The starting design was a 68-residue helical minibinder set against a bacterial protein annotated as a putative PIN family toxin from a toxin-antitoxin system.

Target: MKKKLKKQGNSKIVKVVIDTNVLVSGLLTPNGNSAKIISLLLNEKIKILYDNRILEEYKEVLSRDRFGFNYEYIDALIEFIKQDGIFILAEPIADRIKDENDKKFLEVARSGDAKYLITGNKAHFPEEKIIVNPTGFLESL

Starting design: QNKEKKKYREFLRVFLLIFFYFQLGFFANDEDFEEFLKEYEEEFDSEILELLKELFEFEKKEKKKKKQ

The predicted pose of the binder on its target:
């Protein structure tokens, strides 16, 4: 695997929250930008922030039969995130967003001081500098 | 212990990397995989290394079952 990112020091590893649709896209399209983000996570170039609500959504969505994902790899991915990522005890937000189910990502991003929340659908979130799509995230590196 | 958790995390990471690199076509032949695995020979004992080799063989077998 070719590296596209410059090496960063441990104190400056970029902390991100990753919307579920980015993981779905990355597993469906191995050559796409979302897959590159998963590769960055596996190569320890970014740190993922999470809470239990986010992990539960990852497990539920990625396990849907219509995607055809190998369950062993989904289980390994979830467990890797638990082992490598940073658990955040998130505080509720008052922001109104289009889908209340998406609040947890913004809550974790703000409470954990994430540099970015990476999502395939920026329109579901407030207009903020930390909200980026996969292409925008990769360009910021 | 911290060493056990770090070793388990590294195993999960390499397991997932084998999957992703296989899907990307990074392993054109067994030599490519053996070269990849060399980077981890000092991190894992022989039992873990054999398990990772078995995972690679499993993925090759599954690819043959699926048409290209």
């Amino acid at each position: 695997m070719k590296k596209k990112l410059k090496k960063q020091g441990n104190s400056k590893i970029v902390k991100v929250v990753i919307d579920t649709n980015v993981l779905v896209s990355g597993l469906l399209t191995p050559n796409g930008n979302s897959a590159k983000i998963i590769s960055l996570l596996l190569n320890e170039k970014i740190k993922i922030l999470y809470d239990n609500r986010i992990l539960e959504e990852y497990k539920e969505v990625l396990s849907r039969d219509r995607f055809g994902f190998n369950y062993e790899y989904i289980d390994a991915l979830i467990e890797f995130i638990k082992q490598d990522g940073i658990f955040i005890l998130a505080e509720p937000i008052a922001d109104r967003i289009k889908d209340e189910n998406d609040k947890k990502f913004l809550e974790v991003a703000r409470s954990g001081d994430a540099k970015y929340l990476i999502t395939g659908n920026k329109a579901h979130f407030p207009e903020e500098k930390i909200i980026v799509n996969p292409t925008g995230f990769l360009e910021s590196l | 212990q911290n060493k056990e958790k770090k070793k388990y995390r590294e195993f999960l990471r390499v397991f997932l990397l084998i999957f992703f690199y296989f899907q990307l076509g990074f392993f054109a032949n067994d030599e490519d995989f053996e070269e990849f695995l060399k980077e981890y020979e000092e991190e894992f004992d022989s039992e873990i290394l054999e398990l990772l080799k078995e995972l690679f063989e499993f993925e090759k077998k599954e690819k043959k079952k699926k048409k290209q």

The binder lay with its first helix across a mostly helical face of the target. Its L12, F15, L16, L17, F19 and F20 covered a largely hydrophobic patch including target I38, L42, Y73, A76, L77 and F80. At one end, binder R9 and R13 met acidic side chains; at the other, binder Q23 and L24 reached the target loop around P30.

All structures and binding effects described here were computed, and none was measured. Each design made one or more swaps in the baseline, the best binder up to that point.

## Design 1: R9E

R9E replaced an arginine that formed salt bridges with target E44 and D84 and lay against F80 and Q83. Predicted affinity fell sharply, and the swap was dropped. No reliable binding pose emerged, probably because a negative charge now faced the acids that arginine had paired with.

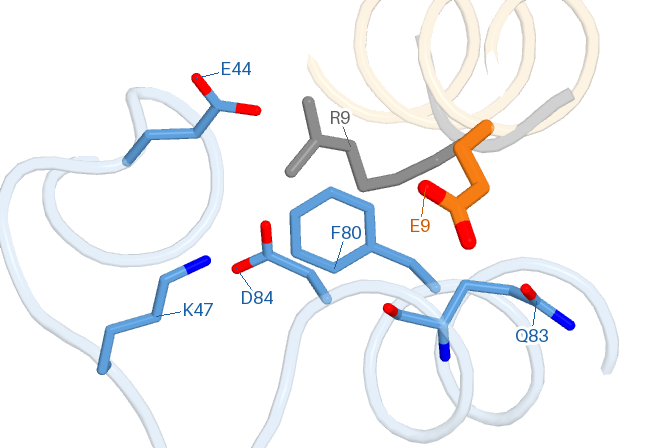
R9E near target E44, F80 and D84, with the old side chain in gray, the new one in orange and target residues in blue. Throughout, dashed lines are the polar contacts of just the one model drawn; the text goes by what most predictions agree on, which may be fewer bonds.

## Design 2: F15Y+F19E+F20M+Y21L

On the target, binder F15 had touched Y73 and A76, F19 had touched Y73, and F20 had covered L27, I38 and L42, while Y21 grazed N43. The combination was predicted to destabilize the complex severely and was discarded. The binder could not be placed with confidence. A charge at position 19 may have suited the aromatic contact poorly, but no swap could be singled out.

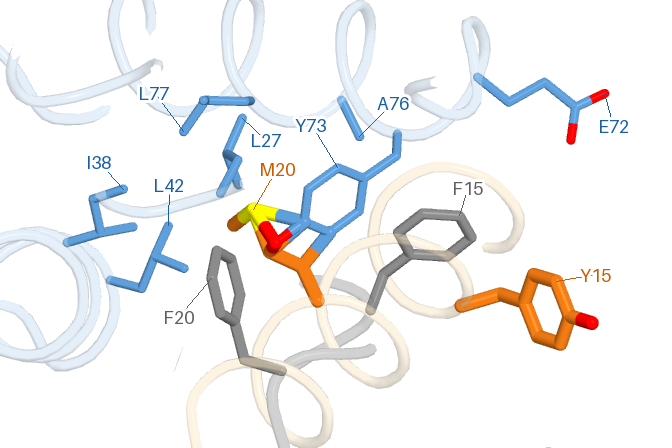
F20M and F15Y beside target I38, L42, Y73 and A76.

## Design 3: K5Q+Y8K+Q23S+L24Q

These swaps flanked the hydrophobic stretch. Binder K5 had brushed target Q83, and Y8 had rested on E79 and Q83; Q23 had met target P30, and L24 both P30 and N31. Predicted affinity rose, and all four swaps entered the baseline.

Q24 stayed against P30 and added backbone hydrogen bonding with N31, while Q5, K8 and S23 made only light contact. Binder L16 gained a backbone hydrogen bond to target Y73, and binder E59 lost its bond to that residue. Glutamine may suit the loop's exposed backbone better than leucine, though its contribution was not isolated.

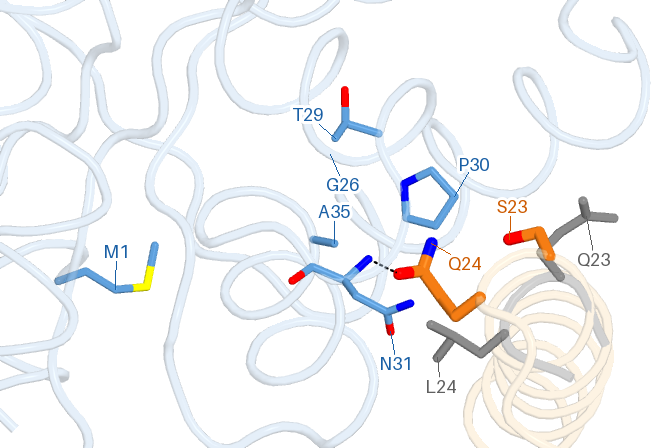
L24Q and Q23S at the target loop containing P30 and N31.

## Design 4: L12A+L16K

Binder L12 had sat on target A76, E79 and F80, and L16 among L42, Y73, A76, L77 and F80. The modelled interaction became much weaker, so both leucines stayed. There was no dependable pose to inspect, but removing nonpolar bulk and burying a charge could each have disrupted the patch.

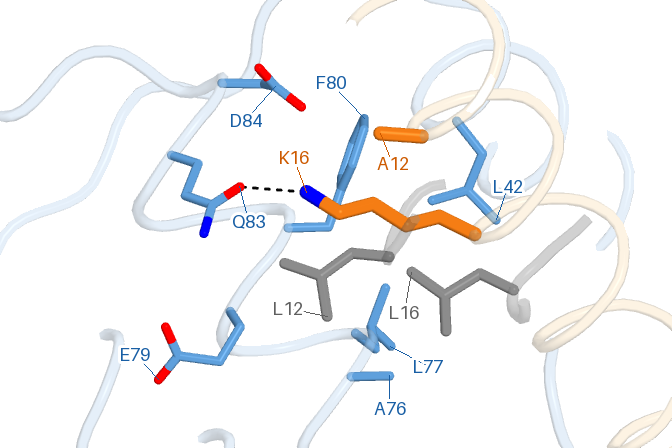
L16K and L12A facing target L42, A76, L77 and F80.

## Design 5: R13S+L16I+F19L+E43H

Binder R13 had hydrogen-bonded to the backbone of target L42 and lain against E44 and F80. L16 had filled the central patch, F19 had touched target Y73, and binder E43 had sat near the like-charged target E44. The set was predicted to weaken binding greatly and was rejected. With no credible pose, the cause remained uncertain: serine probably lacked arginine's reach, and isoleucine's early branch may have fitted poorly.

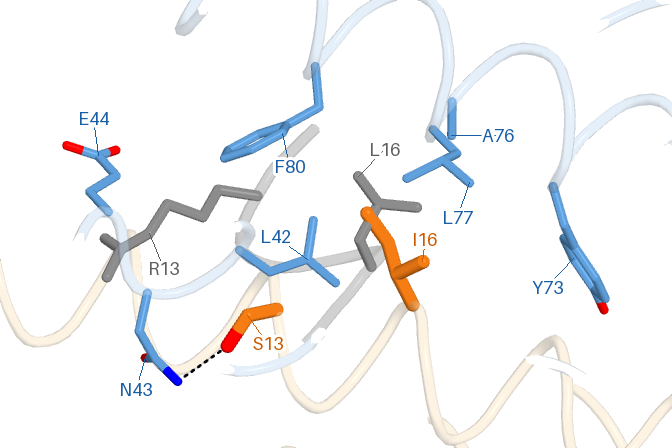
L16I and R13S near target L42, E44, L77 and F80.

## Design 6: L16Y+L17I+F19Y+Y21W

Alongside the central L16, binder L17 had touched target L42, F19 had met Y73, and Y21 had hydrogen-bonded to S39 and N43. Predicted affinity dropped steeply, leaving the baseline unchanged. The complex had no well-defined arrangement. Crowding by the larger rings was plausible, as was loss of the hydroxyl at position 21.

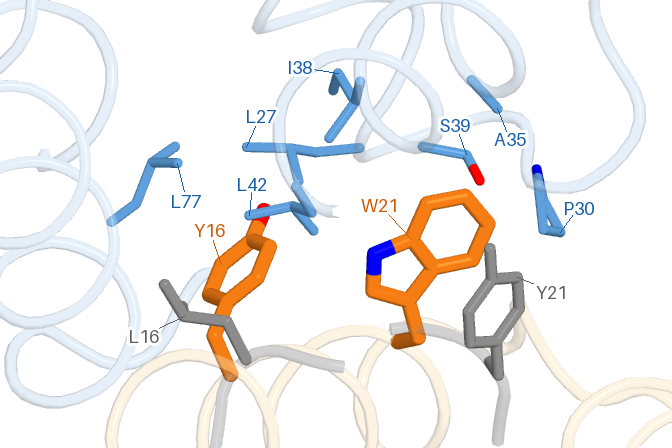
L16Y and Y21W with target I38, S39, L42 and L77.

## Design 7: F20I

The ring replaced in F20I had rested on target A35, I38, S39 and L42. Predicted affinity was essentially unchanged, and the swap was not kept. I20 only skimmed target L27, I38, S39 and L42, but binder S23 and Q24 engaged target P30 more closely. Gains at the loop may have offset looser packing, and a ring appeared unnecessary here.

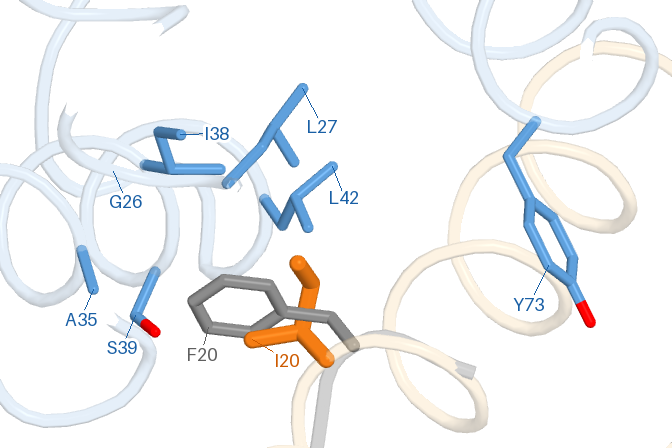
F20I among target L27, A35, I38, S39 and L42.

## Design 8: K8L+L12F

Binder K8 had only grazed target Q83, whereas L12 had nestled against A76, E79 and F80. The modelled interaction got weaker, and the pair was set aside. L8 found no lasting partner, and F12 kept A76 and E79 but lost F80. Binder L16 also lost its hydrogen bond to target Y73. The rigid ring may have fitted less well than leucine, although K8L could have contributed.

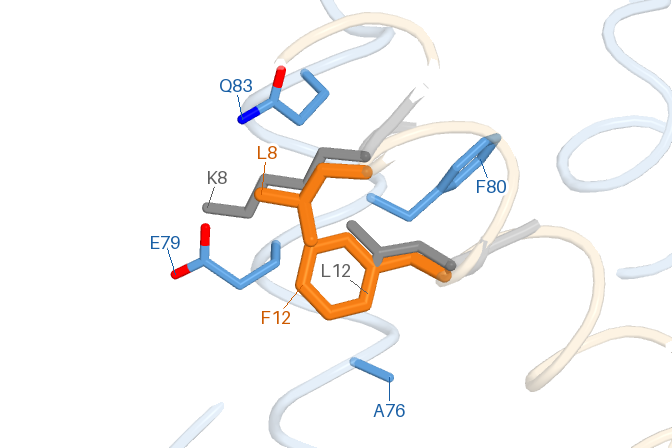
L12F and K8L opposite target A76, E79, F80 and Q83.

## Design 9: F20M

F20M returned to the phenylalanine lying on target A35, I38, S39 and L42. It was predicted to stabilize the complex and joined the baseline.

M20 packed against I38, S39 and L42. Binder F19 now reached target N70, and S23 and Q24 settled against P30, although some hydrogen bonds elsewhere disappeared. Methionine's long, flexible chain probably followed this surface better than a rigid ring, while reaching farther than isoleucine.

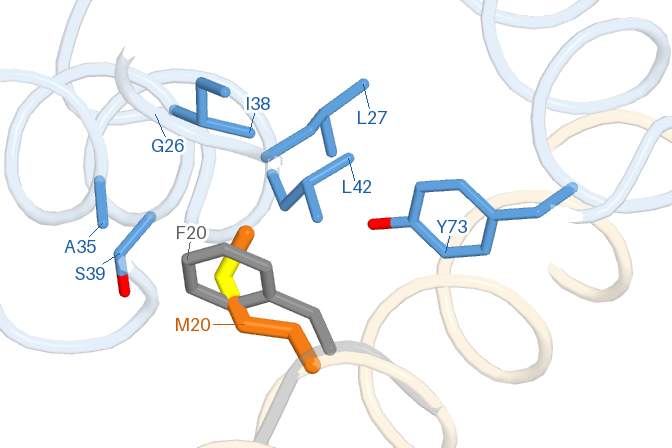
F20M beside target A35, I38, S39 and L42.

## Design 10: F19V

F19V shortened a side chain that had spanned target N70 and Y73. The modelled interaction grew stronger, and valine was carried forward. V19 touched only Y73, and binder L16 regained its backbone hydrogen bond to that residue, while Q24 stopped packing against target N31. A compact side chain may have let the helix seat better, despite covering less surface itself.

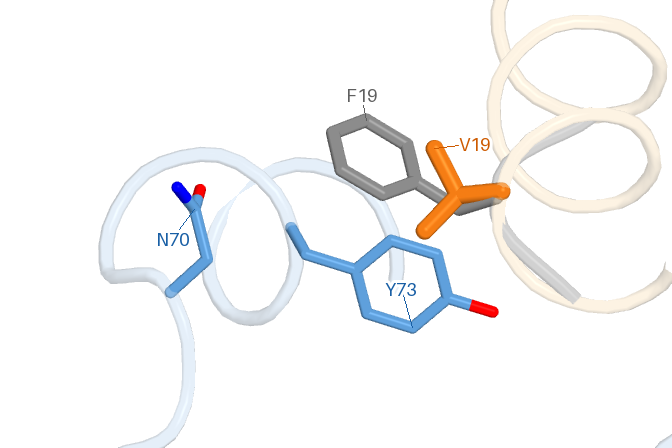
F19V next to target N70 and Y73.

## Design 11: Q1M+F15Y

Binder Q1 had no persistent partner, and F15 had lain on target Y73 and A76. Together the swaps were predicted to strengthen binding, and both entered the baseline. Binder M1 brushed target Q83, and Y15 kept the same partners as phenylalanine, so the contacts did not clearly explain the gain.

F15Y and F20M had now both appeared in improved binders. That left F19E, Y21L or the combination itself as the likelier trouble in design 2.

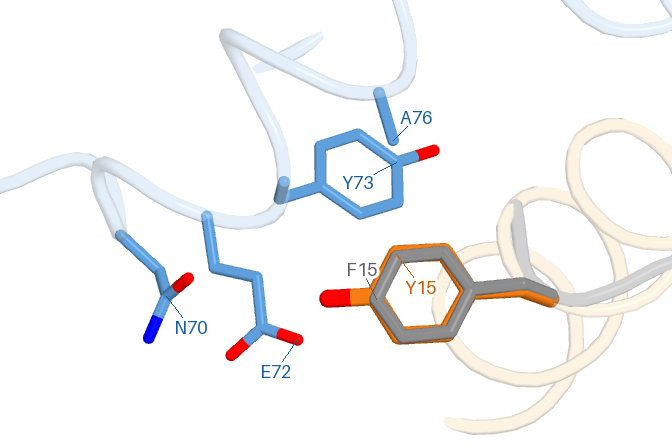
F15Y with target N70, E72, Y73 and A76.

## Design 12: L12A+L37K

Binder L12 had bridged target A76, E79 and F80, while L37, in the binder's second helix, had no stable target contact. A large fall in predicted affinity followed, and neither swap was retained. A12 reached only A76, and binder R13 lost its packing against target L42. Lost coverage at position 12 was the likelier cause, though K37, still off the interface, might have disturbed the binder's fold.

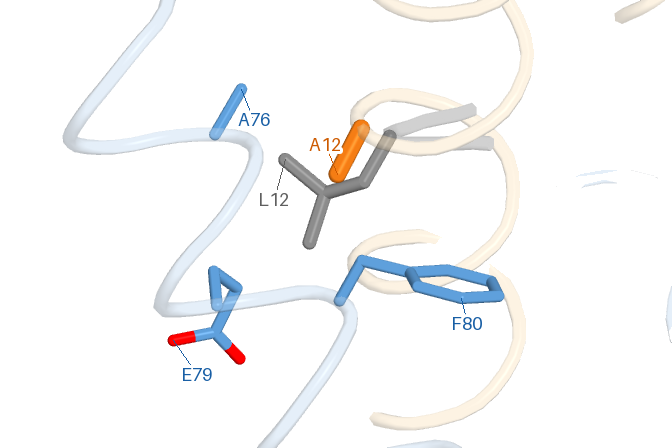
L12A facing target A76, E79 and F80.

## Design 13: Q5Y+K8N+R13I+L16F

Binder Q5 and K8 had lightly touched target Q83 and E79, respectively. R13 had bonded to target E44 and the L42 backbone, and L16 had occupied the central patch. This design was predicted to destabilize the complex greatly and was abandoned. No trustworthy pose was found. Isoleucine could not supply arginine's polar bonds, and phenylalanine may have been too bulky at position 16.

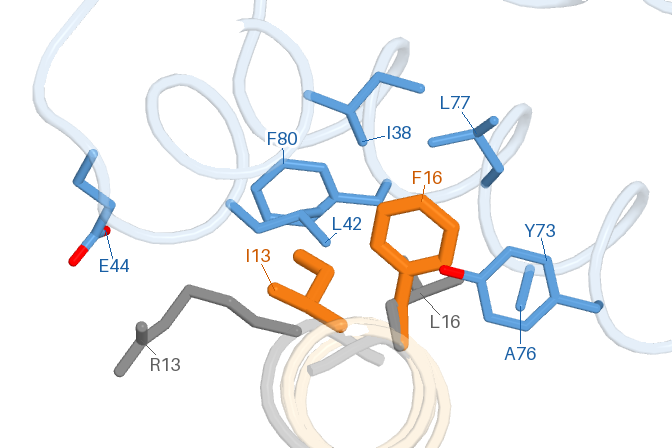
L16F and R13I overlaid on the baseline pose, near target L42, E44, L77 and F80.

## Design 14: L16R

L16R changed only the leucine surrounded by target L42, Y73, A76, L77 and F80. The modelled interaction weakened drastically, and leucine remained. Again the binder lacked a convincing pose. This single swap suggested that the hydrophobic site could not accommodate a long, charged side chain, consistent with the design containing L16K.

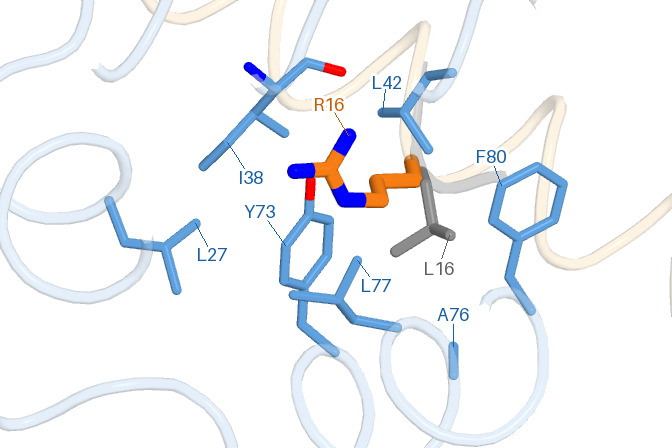
L16R overlaid on the baseline pose, among target L42, Y73, A76, L77 and F80.

## Design 15: K6Q+E43D

Neither K6 nor E43 of the binder had made sustained contact with the target. Predicted affinity held about level, and the baseline stood. Q6 and D43 also stayed clear of the target, which probably explained the lack of effect.

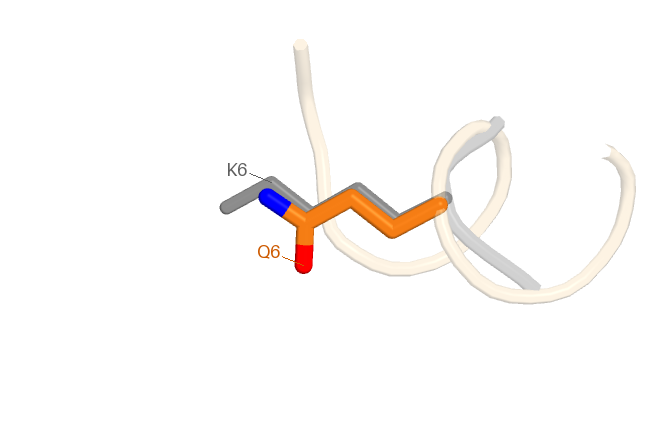
K6Q, with no target residue close enough to be drawn.

## Design 16: L12V+R13K

Binder L12 had covered target A76, E79 and F80. R13 had packed against target L42, E44 and F80, with a hydrogen bond to the L42 backbone and a salt bridge to E44. The pair was predicted to weaken binding substantially and was not adopted.

V12 reached only A76. K13 preserved the salt bridge and the F80 contact but lost L42, and binder R9 slipped off target F80. Although both swaps were conservative, keeping hydrophobicity and charge was apparently not enough without the right length and shape.

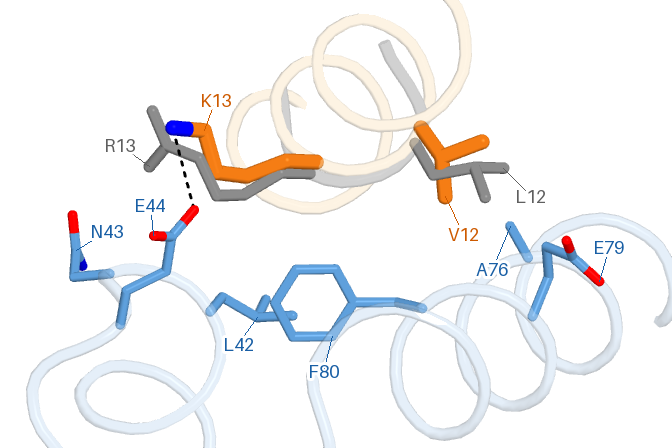
L12V and R13K near target L42, E44, A76 and F80.

## Design 17: R13M+L17I

Both original side chains had touched target L42, and binder R13 had also engaged target E44 and F80. Predicted affinity fell heavily, and the swaps were discarded. No pose could be assigned reliably. Methionine offered length without charge or hydrogen-bond donors, a plausible cause, though L17I was never tested alone.

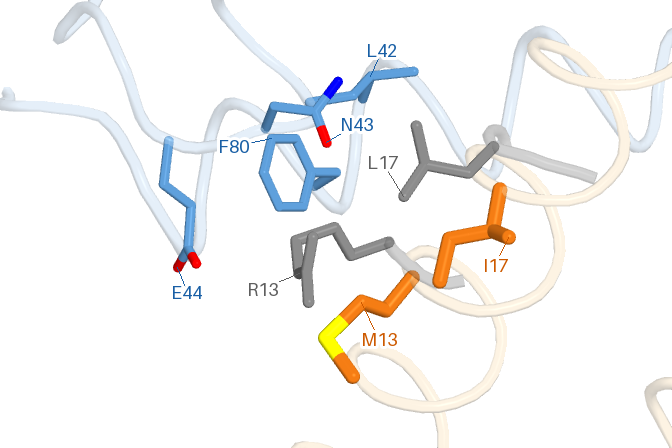
R13M and L17I overlaid on the baseline pose, beside target L42, N43, E44 and F80.

## What the predictions favor

The best binder was design 11, which carried Q1M+K5Q+Y8K+F15Y+F19V+F20M+Q23S+L24Q. Its interface was confidently modelled, and its predicted affinity was far above that of the starting design.

Final design: MNKEQKKKREFLRVYLLIVMYFSQGFFANDEDFEEFLKEYEEEFDSEILELLKELFEFEKKEKKKKKQ

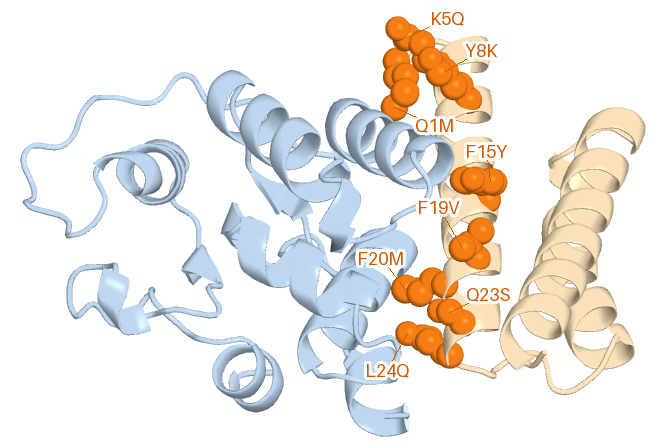
The final complex, with the target in pale blue, the binder in pale orange and side chains that differ from the start as orange spheres.

The predictions favored a helix with leucines at binder positions 12 and 16, covering the target surface around A76 and F80, and with L17 against target L42. Beside these, they favored arginine at position 9 for target D84, and at position 13 for target E44 and the L42 backbone. Every design that altered position 12, 13 or 16 fared worse, though most carried other swaps too.

Farther along the binder, single swaps supported a compact valine at position 19 against target Y73 and a flexible methionine at position 20 against target I38, S39 and L42. Support was less direct for tyrosine at position 15 on target Y73 and A76, tyrosine at 21 bonding to target N43, and serine and glutamine at 23 and 24 by the target's P30 loop.

The clearest things to avoid were an acid at binder position 9 and a charged side chain at 16. Shrinking or enlarging L12 and replacing R13, even with lysine, also appeared unfavorable.